Nanobody substitutions against a lipoprotein-releasing system ATP-binding protein

The target is the ATP-binding protein of the bacterial lipoprotein-releasing system. The binder, a nanobody, occupies a site built from helices, strands and loops.

Target sequence: MGEVVLEARGLAKGYGAGAARVEALRGVDLTVRAGEFVAVLGPSGSGKSTLLNLLGLMDRPSGGEVLVAGRPAAGMSEDGRAALRNRHVGFVFQFDALMPEFTVLENVLMPGRIAAAGGAPMDGLEARARELLSVLGVEALAERFPPELSGGERQRAALARALLNKPGALLADEPTGNLDRPNAELVFSRLKELAGRYGVAIVMVTHNEDSVGYASRTVRLRDGRLAEERP

Starting nanobody: QVQLVESGGGLVQPGGSLRLSCAASGFNFRKKSMYWVRQAPGKGPEWLSHMSGSEGSKKYTDSVKGRFTISRDNAKNTLYLQMNSLKPDDTAVYYCVAVMDPAVFRLYWGQGTQVTVSS

Modelled complex:
Amino acid sequence: MGEVVLEARGLAKGYGAGAARVEALRGVDLTVRAGEFVAVLGPSGSGKSTLLNLLGLMDRPSGGEVLVAGRPAAGMSEDGRAALRNRHVGFVFQFDALMPEFTVLENVLMPGRIAAAGGAPMDGLEARARELLSVLGVEALAERFPPELSGGERQRAALARALLNKPGALLADEPTGNLDRPNAELVFSRLKELAGRYGVAIVMVTHNEDSVGYASRTVRLRDGRLAEERP
Amino acid sequence: QVQLVESGGGLVQPGGSLRLSCAASGFNFRKKSMYWVRQAPGKGPEWLSHMSGSEGSKKYTDSVKGRFTISRDNAKNTLYLQMNSLKPDDTAVYYCVAVMDPAVFRLYWGQGTQVTVSS
């Protein structure tokens, strides 16, 4: 079994005060290992996006804790949380947010350029970007601009961008919500391949049941609780 | 709404100096990492310099280190790039970039200011 990359222990999150308080998560336990592709399914309002945001250190829990790469995030300063997030976690959202002014390749390199401006090494970034684009089936489009791509092609380019800095975890929030079925299945297939090839731990929140056939396991979130896991 | 407006570009002779300004509004400027990025004709974007929030860390790419200085004035919500010893290779459109959250690629760009270094 692979190394544990993300862990939620009794994770709880509420919003508001008094009678207006809403409990988005009510004590969630989840362990995600390197090479796993976990699909988190559930209806609107079940807490899926809240769970993803807490695992990604985008928000603080009301109770319980999150560990990223074995490190507890509880008690960290905002700077410490940002550093841990930026080192270990990549994100993909329903809308790809590629910069239309830059080629696909330039978009994929952007996280590496940002890190290099902060002092990180630049060697090998282009070769890695092209390898990721190749795995994702869009290397031939590297010199194209995002408006020249289909939505599915742009989403696969966004996946390459999210993985450029070698995060141990990839968090995907409805990554196929804007795609037709063939393109959604291609994205799920590529997520499965990325988890296997790079050992990245993937957590995807989605309502799309077609993901079940591609995920390593499926967890169902209902009313802020995990309802079941599928082996 | 987030706005970033660059100014201070223009035509300058090699060896000359320019100071670029980037006026920011619509977000908490003093807490955000800021970058200068340039794009020369026929080239991809070059991320030149970074300044962390609260006037902390300053970083530079090798091509400009020692010649360019990034600074910020949090009272005026303004980022600066002092450019000295300018070369023809520095000719580009210069962009101010605010990085809200790099992990999710929440970035805002200005419209850019042209710098032309020409004899």

All structures and binding effects described here are computer predictions, not laboratory measurements. Numbering is sequential along each chain rather than following an antibody scheme.

Initially, the binder's CDR3 loop lies against target Met58, Arg85, Phe91, Pro111, Arg161 and their neighbours. Binder Tyr35, Trp47 and Lys59 cover the target stretch from Met110 to Gly118, while framework Pro45 and Trp109 meet target Phe102. Each variant carries substitutions in the binder and is compared with the incumbent, the best design so far.

1. Problem: How does p.Pro102Ala + p.Phe105Gly, in CDR3, compare with the start? Solution: It ranks far lower, with no reliable placement on the target. Binder Pro102 originally touches target Asn86, and Phe105 rests on target Pro111, Arg161 and Ala162. Removing both rings probably costs buried surface and loosens the loop. The start remains the incumbent.

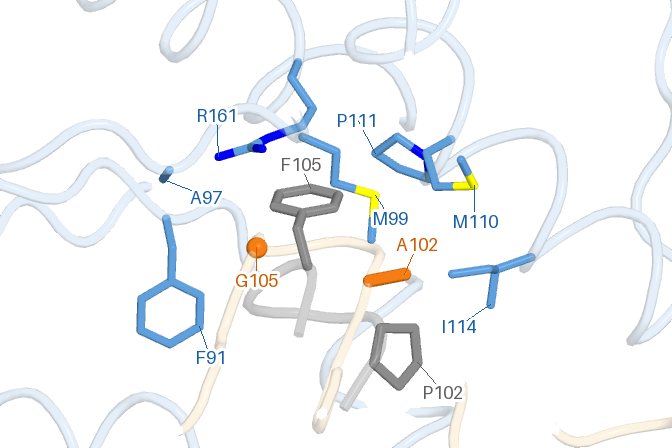
The p.Pro102Ala + p.Phe105Gly substitutions near target Phe91, Pro111 and Arg161, with old side chains gray, new ones orange and target residues blue. In every panel, a dashed line is a polar contact in that particular model; the discussion ignores those that don't recur across predictions.

2. Problem: What does p.His50Lys + p.Lys59Asn do in CDR2? Solution: It is expected to enhance affinity and becomes the incumbent. His50 only grazes target Ala117, whereas Lys50 reaches target Gly118. Asn59 keeps its predecessor's contact with Gly118 but leaves Ala117. Elsewhere, binder Leu107 gains target Met99, and binder Ala103 loses its backbone hydrogen bond to target Asn86. These mixed changes do not clearly explain the gain.

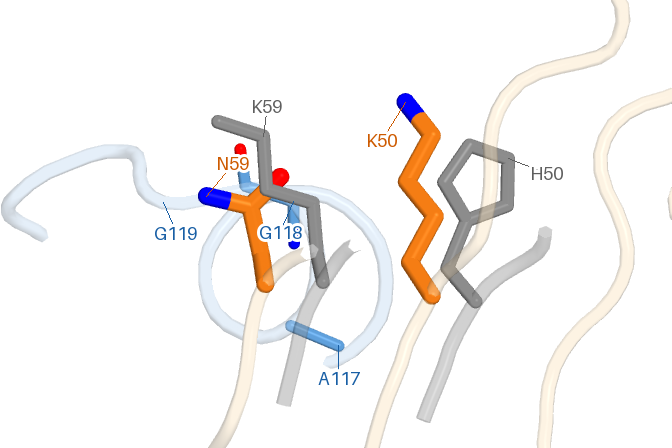
The p.His50Lys + p.Lys59Asn substitutions beside target Ala117, Gly118 and Gly119.

3. Problem: How does p.Lys50Tyr + p.Asn59Thr + p.Phe105Trp fare across CDR2 and CDR3? Solution: It underperforms badly in silico, yielding no trustworthy complex, and is discarded. The incumbent's Lys50 and Asn59 lie on target Gly118, and its Phe105 on target Pro111 and Arg161. Larger rings or a branched threonine may crowd these spots, but their effects cannot be separated.

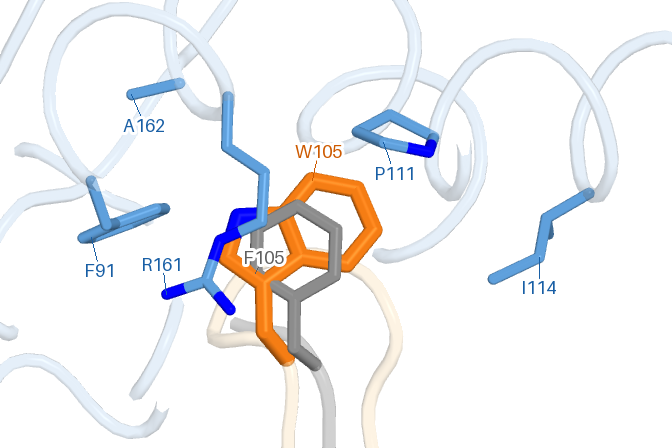
The p.Phe105Trp substitution amid target Phe91, Pro111 and Arg161.

4. Problem: What follows from p.Lys50Glu + p.Pro102Leu, a CDR2 charge reversal with a CDR3 substitution? Solution: It ranks far higher, and both are carried forward. Glu50, like Lys50, touches target Gly118. Position 102 trades proline's contact with target Asn86 for leucine's with target Pro111 and Ile114. Binder Val99 also reaches Ile114, and binder Ala103 regains its hydrogen bond to Asn86. Better cover of this nonpolar patch is a plausible cause, though the charge reversal may contribute.

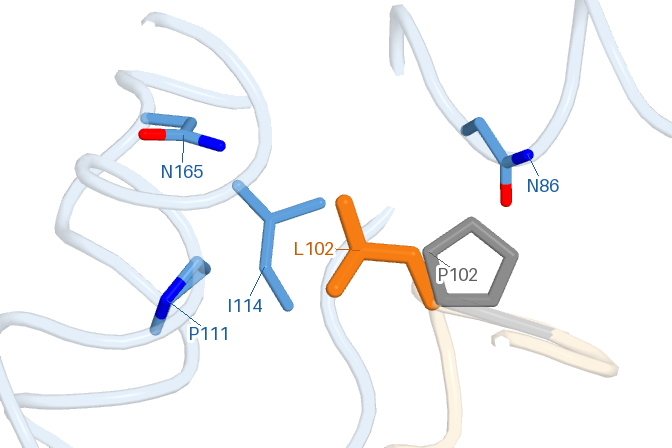
The p.Pro102Leu substitution near target Asn86, Pro111 and Ile114.

5. Problem: What is the effect of p.Val104Leu + p.Phe105Gln + p.Leu107Tyr in CDR3? Solution: It outperforms the incumbent in silico and replaces it. Leu104 keeps valine's target partners, Met58, Phe91 and Phe93, perhaps filling the space better. Gln105 gives up target Pro111 and Ala162, retains Arg161 and forms a hydrogen bond to the backbone of Phe91. Tyr107 inherits target Met110 and Ile114, and binder Trp109 gains Met110. The gain belongs to the combination.

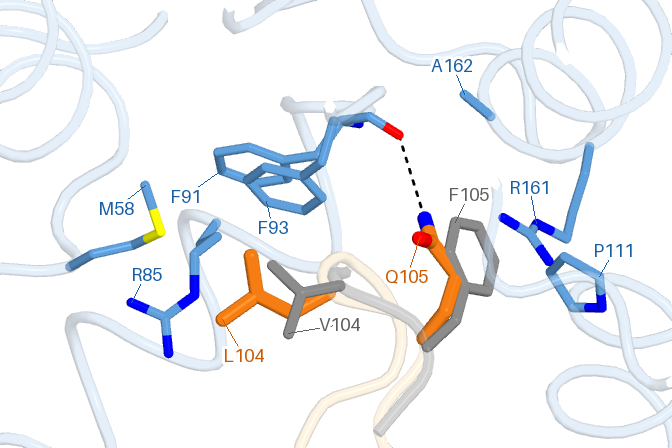
The p.Val104Leu + p.Phe105Gln substitutions among target Met58, Phe91, Phe93 and Arg161.

6. Problem: Where does p.Val99Tyr + p.Asp101Phe + p.Leu102Lys, also in CDR3, rank? Solution: It ranks much lower, its position on the target uncertain, and is dropped. Phenylalanine cannot reproduce Asp101's salt bridge with target Arg85. Lysine brings charge to where Leu102 covers target Pro111 and Ile114, and tyrosine may be too bulky for Val99's place against Ile114.

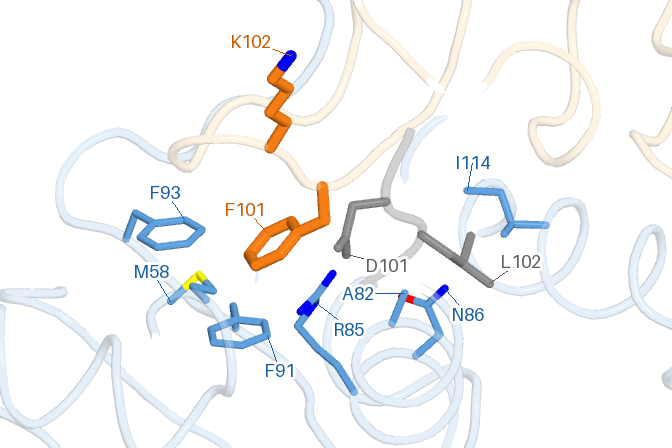
The p.Asp101Phe + p.Leu102Lys substitutions near target Arg85, Asn86 and Ile114.

7. Problem: How does p.Asp101Lys + p.Leu104Met affect the CDR3 interface? Solution: It is expected to reduce affinity sharply, so the incumbent stays. Lys101 touches target Met58 instead of forming aspartate's salt bridge with target Arg85. Binder Ala103 loses target Asn86, hydrogen bond included, while binder Leu102 picks up contact with it. Since Met104 keeps leucine's partners, a positive charge near Arg85 is the likelier cause.

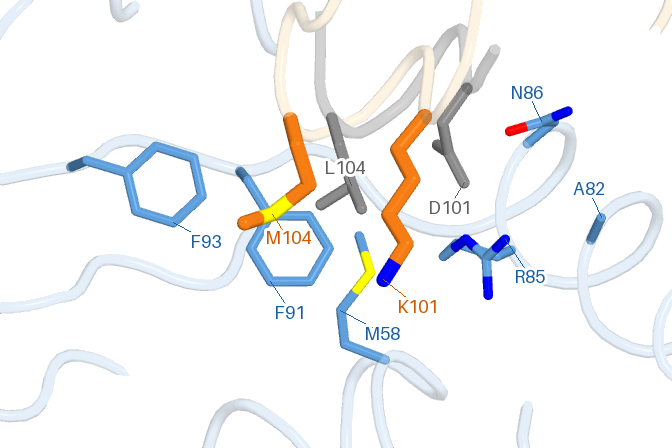
The p.Asp101Lys + p.Leu104Met substitutions beside target Met58, Arg85 and Phe91.

8. Problem: What does p.Ala103Glu + p.Leu104Tyr + p.Tyr107Glu do in the same loop? Solution: It underperforms by a wide margin in silico, without a dependable docked structure, and is set aside. Ala103 nestles against target Arg85, Asn86 and Phe91, and Leu104 against target Met58, Phe91 and Phe93, so bigger residues may not fit. Glu107 would put a charge where tyrosine covers nonpolar target Met110 and Ile114.

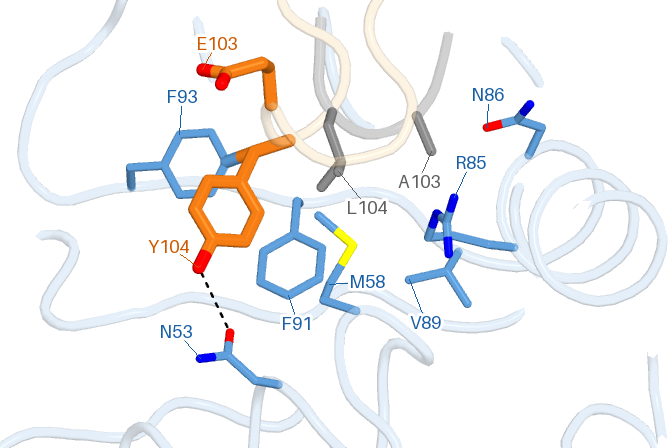
The p.Ala103Glu + p.Leu104Tyr substitutions among target Met58, Arg85, Asn86 and Phe91.

9. Problem: How does p.Leu102Phe + p.Tyr107Trp, enlarging two CDR3 residues, compare? Solution: It ranks lower and is not kept. Both residues retain their target partners, with binder Phe102 adding Asn86 and Trp107 adding Pro111 and Arg161. Binder Gln105 also gains a hydrogen bond to Arg161. These contacts do not explain the decline, and show that touching more of the target need not improve a prediction.

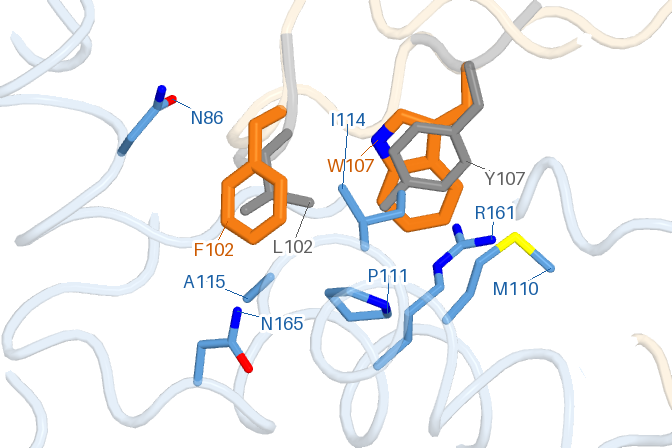
The p.Leu102Phe + p.Tyr107Trp substitutions around target Asn86, Pro111, Ile114 and Arg161.

10. Problem: What happens with p.Tyr35Trp + p.Asn59Tyr in CDR1 and CDR2? Solution: It ranks far below the incumbent, which stays, and its binding geometry is unresolved. Tyr35 lies on target Ile114 and Ala117, while the incumbent's Asn59 hydrogen-bonds to the backbone of target Gly118. Larger rings could obstruct this close approach or forfeit that bond.

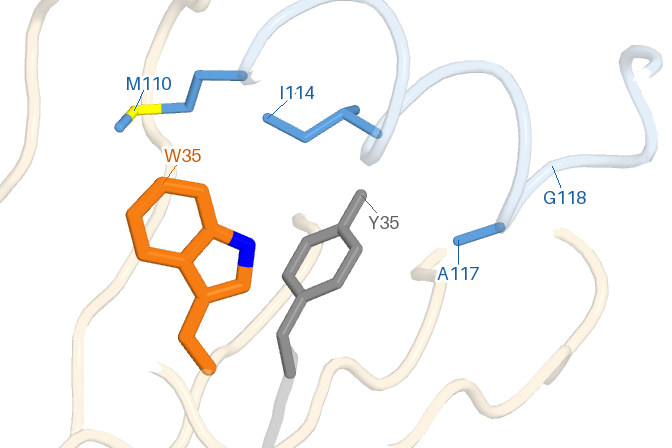
The p.Tyr35Trp substitution beside target Ile114, Ala117 and Gly118.

11. Problem: How does trimming CDR2 and CDR3 with p.Glu50Asp + p.Gln105Thr + p.Tyr107Phe fare? Solution: It is expected to reduce affinity greatly and is dropped. Of Glu50's target partners, Asp50 keeps Ala117 but not Gly118, and binder Asn59 loses its hydrogen bond there. Thr105 still touches target Arg161 but lacks glutamine's bond to target Phe91. Phe107 retains target Met110 and Ile114. The shorter polar side chains probably lack the necessary reach.

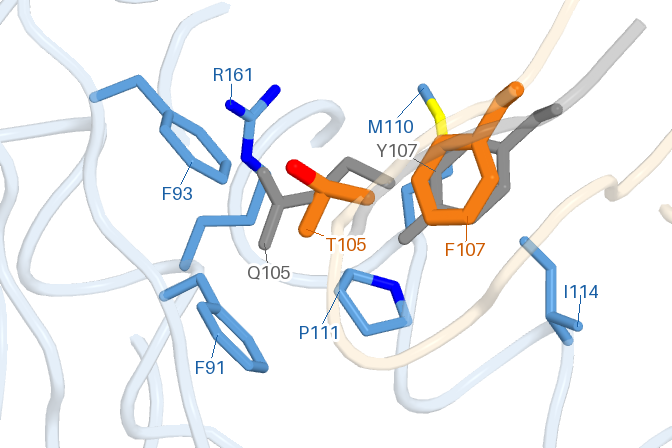
The p.Gln105Thr + p.Tyr107Phe substitutions near target Phe91, Met110, Ile114 and Arg161.

12. Problem: Where does p.Tyr35Thr + p.Ala103Ser + p.Gln105Gly, spanning CDR1 and CDR3, rank? Solution: It ranks much lower, gives no convincing complex and is discarded. Threonine offers less surface than Tyr35 to target Ile114 and Ala117. Serine adds a hydroxyl to Ala103's niche by target Phe91, and glycine removes the side chain that bonds to Phe91's backbone. Any of these could matter.

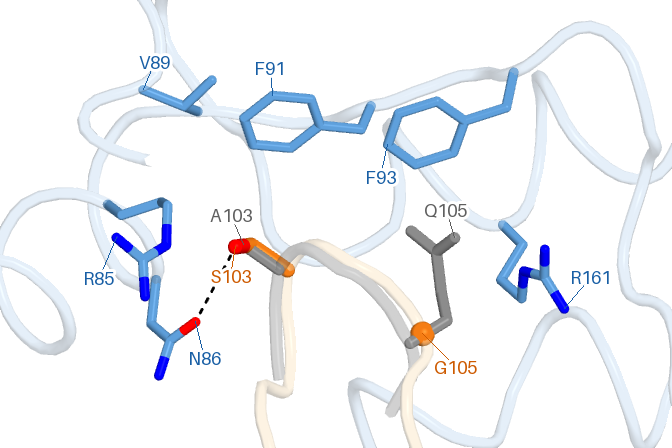
The p.Ala103Ser + p.Gln105Gly substitutions near target Asn86, Phe91 and Arg161.

13. Problem: What comes of making CDR3 less polar with p.Gln105Leu + p.Tyr107Phe? Solution: It underperforms heavily in silico, leaving the incumbent in place. Leu105 still meets target Arg161 but cannot supply glutamine's hydrogen bond to target Phe91. Phe107 keeps target Met110 and Ile114. As in variant 11, the lost bond is a reasonable suspect, but both variants also lack the Tyr107 hydroxyl.

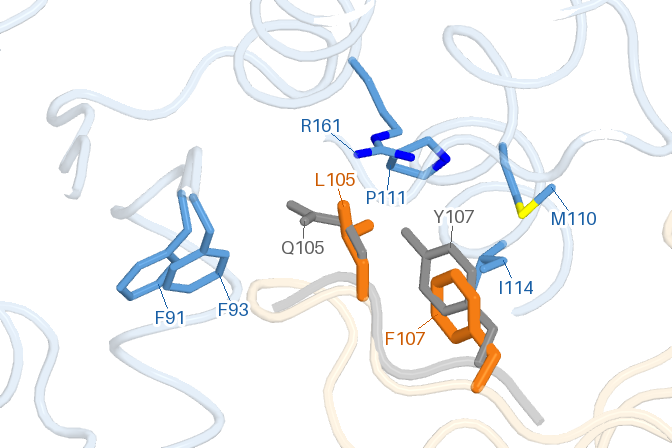
The p.Gln105Leu + p.Tyr107Phe substitutions beside target Phe91, Met110, Ile114 and Arg161.

14. Problem: How does p.Tyr35Leu + p.Leu102Asn + p.Tyr107Lys compare, in CDR1 and CDR3? Solution: It ranks far lower, cannot be placed reliably and is not kept. All three original residues touch target Ile114, with Tyr35 also on target Ala117, Leu102 on Pro111 and Tyr107 on Met110. Smaller, polar and charged replacements, respectively, probably cover this nonpolar surface poorly.

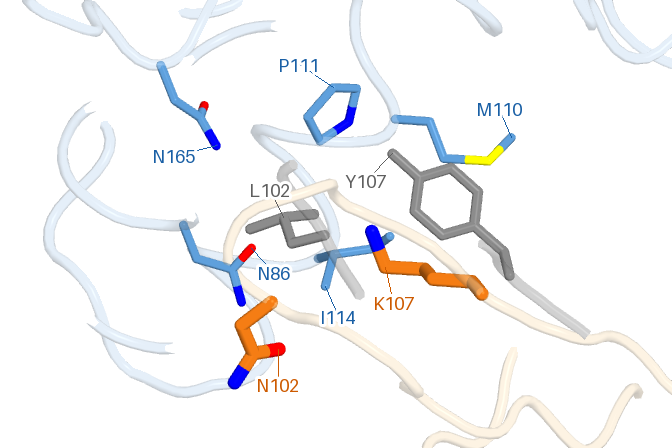
The p.Leu102Asn + p.Tyr107Lys substitutions, overlaid on the incumbent's pose, near target Met110, Pro111 and Ile114.

The best design overall is variant 5, which ranks far higher than the start and has a confidently predicted interface. It carries p.His50Glu + p.Lys59Asn + p.Pro102Leu + p.Val104Leu + p.Phe105Gln + p.Leu107Tyr.

Final nanobody: QVQLVESGGGLVQPGGSLRLSCAASGFNFRKKSMYWVRQAPGKGPEWLSEMSGSEGSKNYTDSVKGRFTISRDNAKNTLYLQMNSLKPDDTAVYYCVAVMDLALQRYYWGQGTQVTVSS

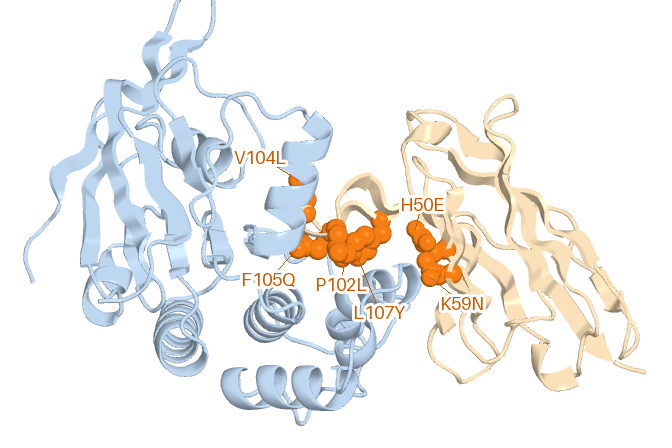
The whole final complex, with the target pale blue, the binder pale orange and side chains that differ from the start as orange spheres.

Although no substitution is tested alone, the predictions favor nonpolar cover for target Met110, Pro111 and Ile114, supplied by binder Tyr35, Trp47, Val99, Leu102 and Tyr107. They favor a small Ala103 beside target Asn86 and an aliphatic Leu104 against target Met58, Phe91 and Phe93, with framework Pro45 and Trp109 resting on target Phe102.

The preferred polar partners are an acidic binder Asp101 for target Arg85, and binder amides at Gln105 and Asn59 for the backbones of target Phe91 and Gly118, with binder Glu50 also reaching Gly118. The predictions argue against combinations that remove these bonds, put charge on the nonpolar patch, or add bulk beyond the final side chains at binder positions 35, 102, 103, 104 and 107.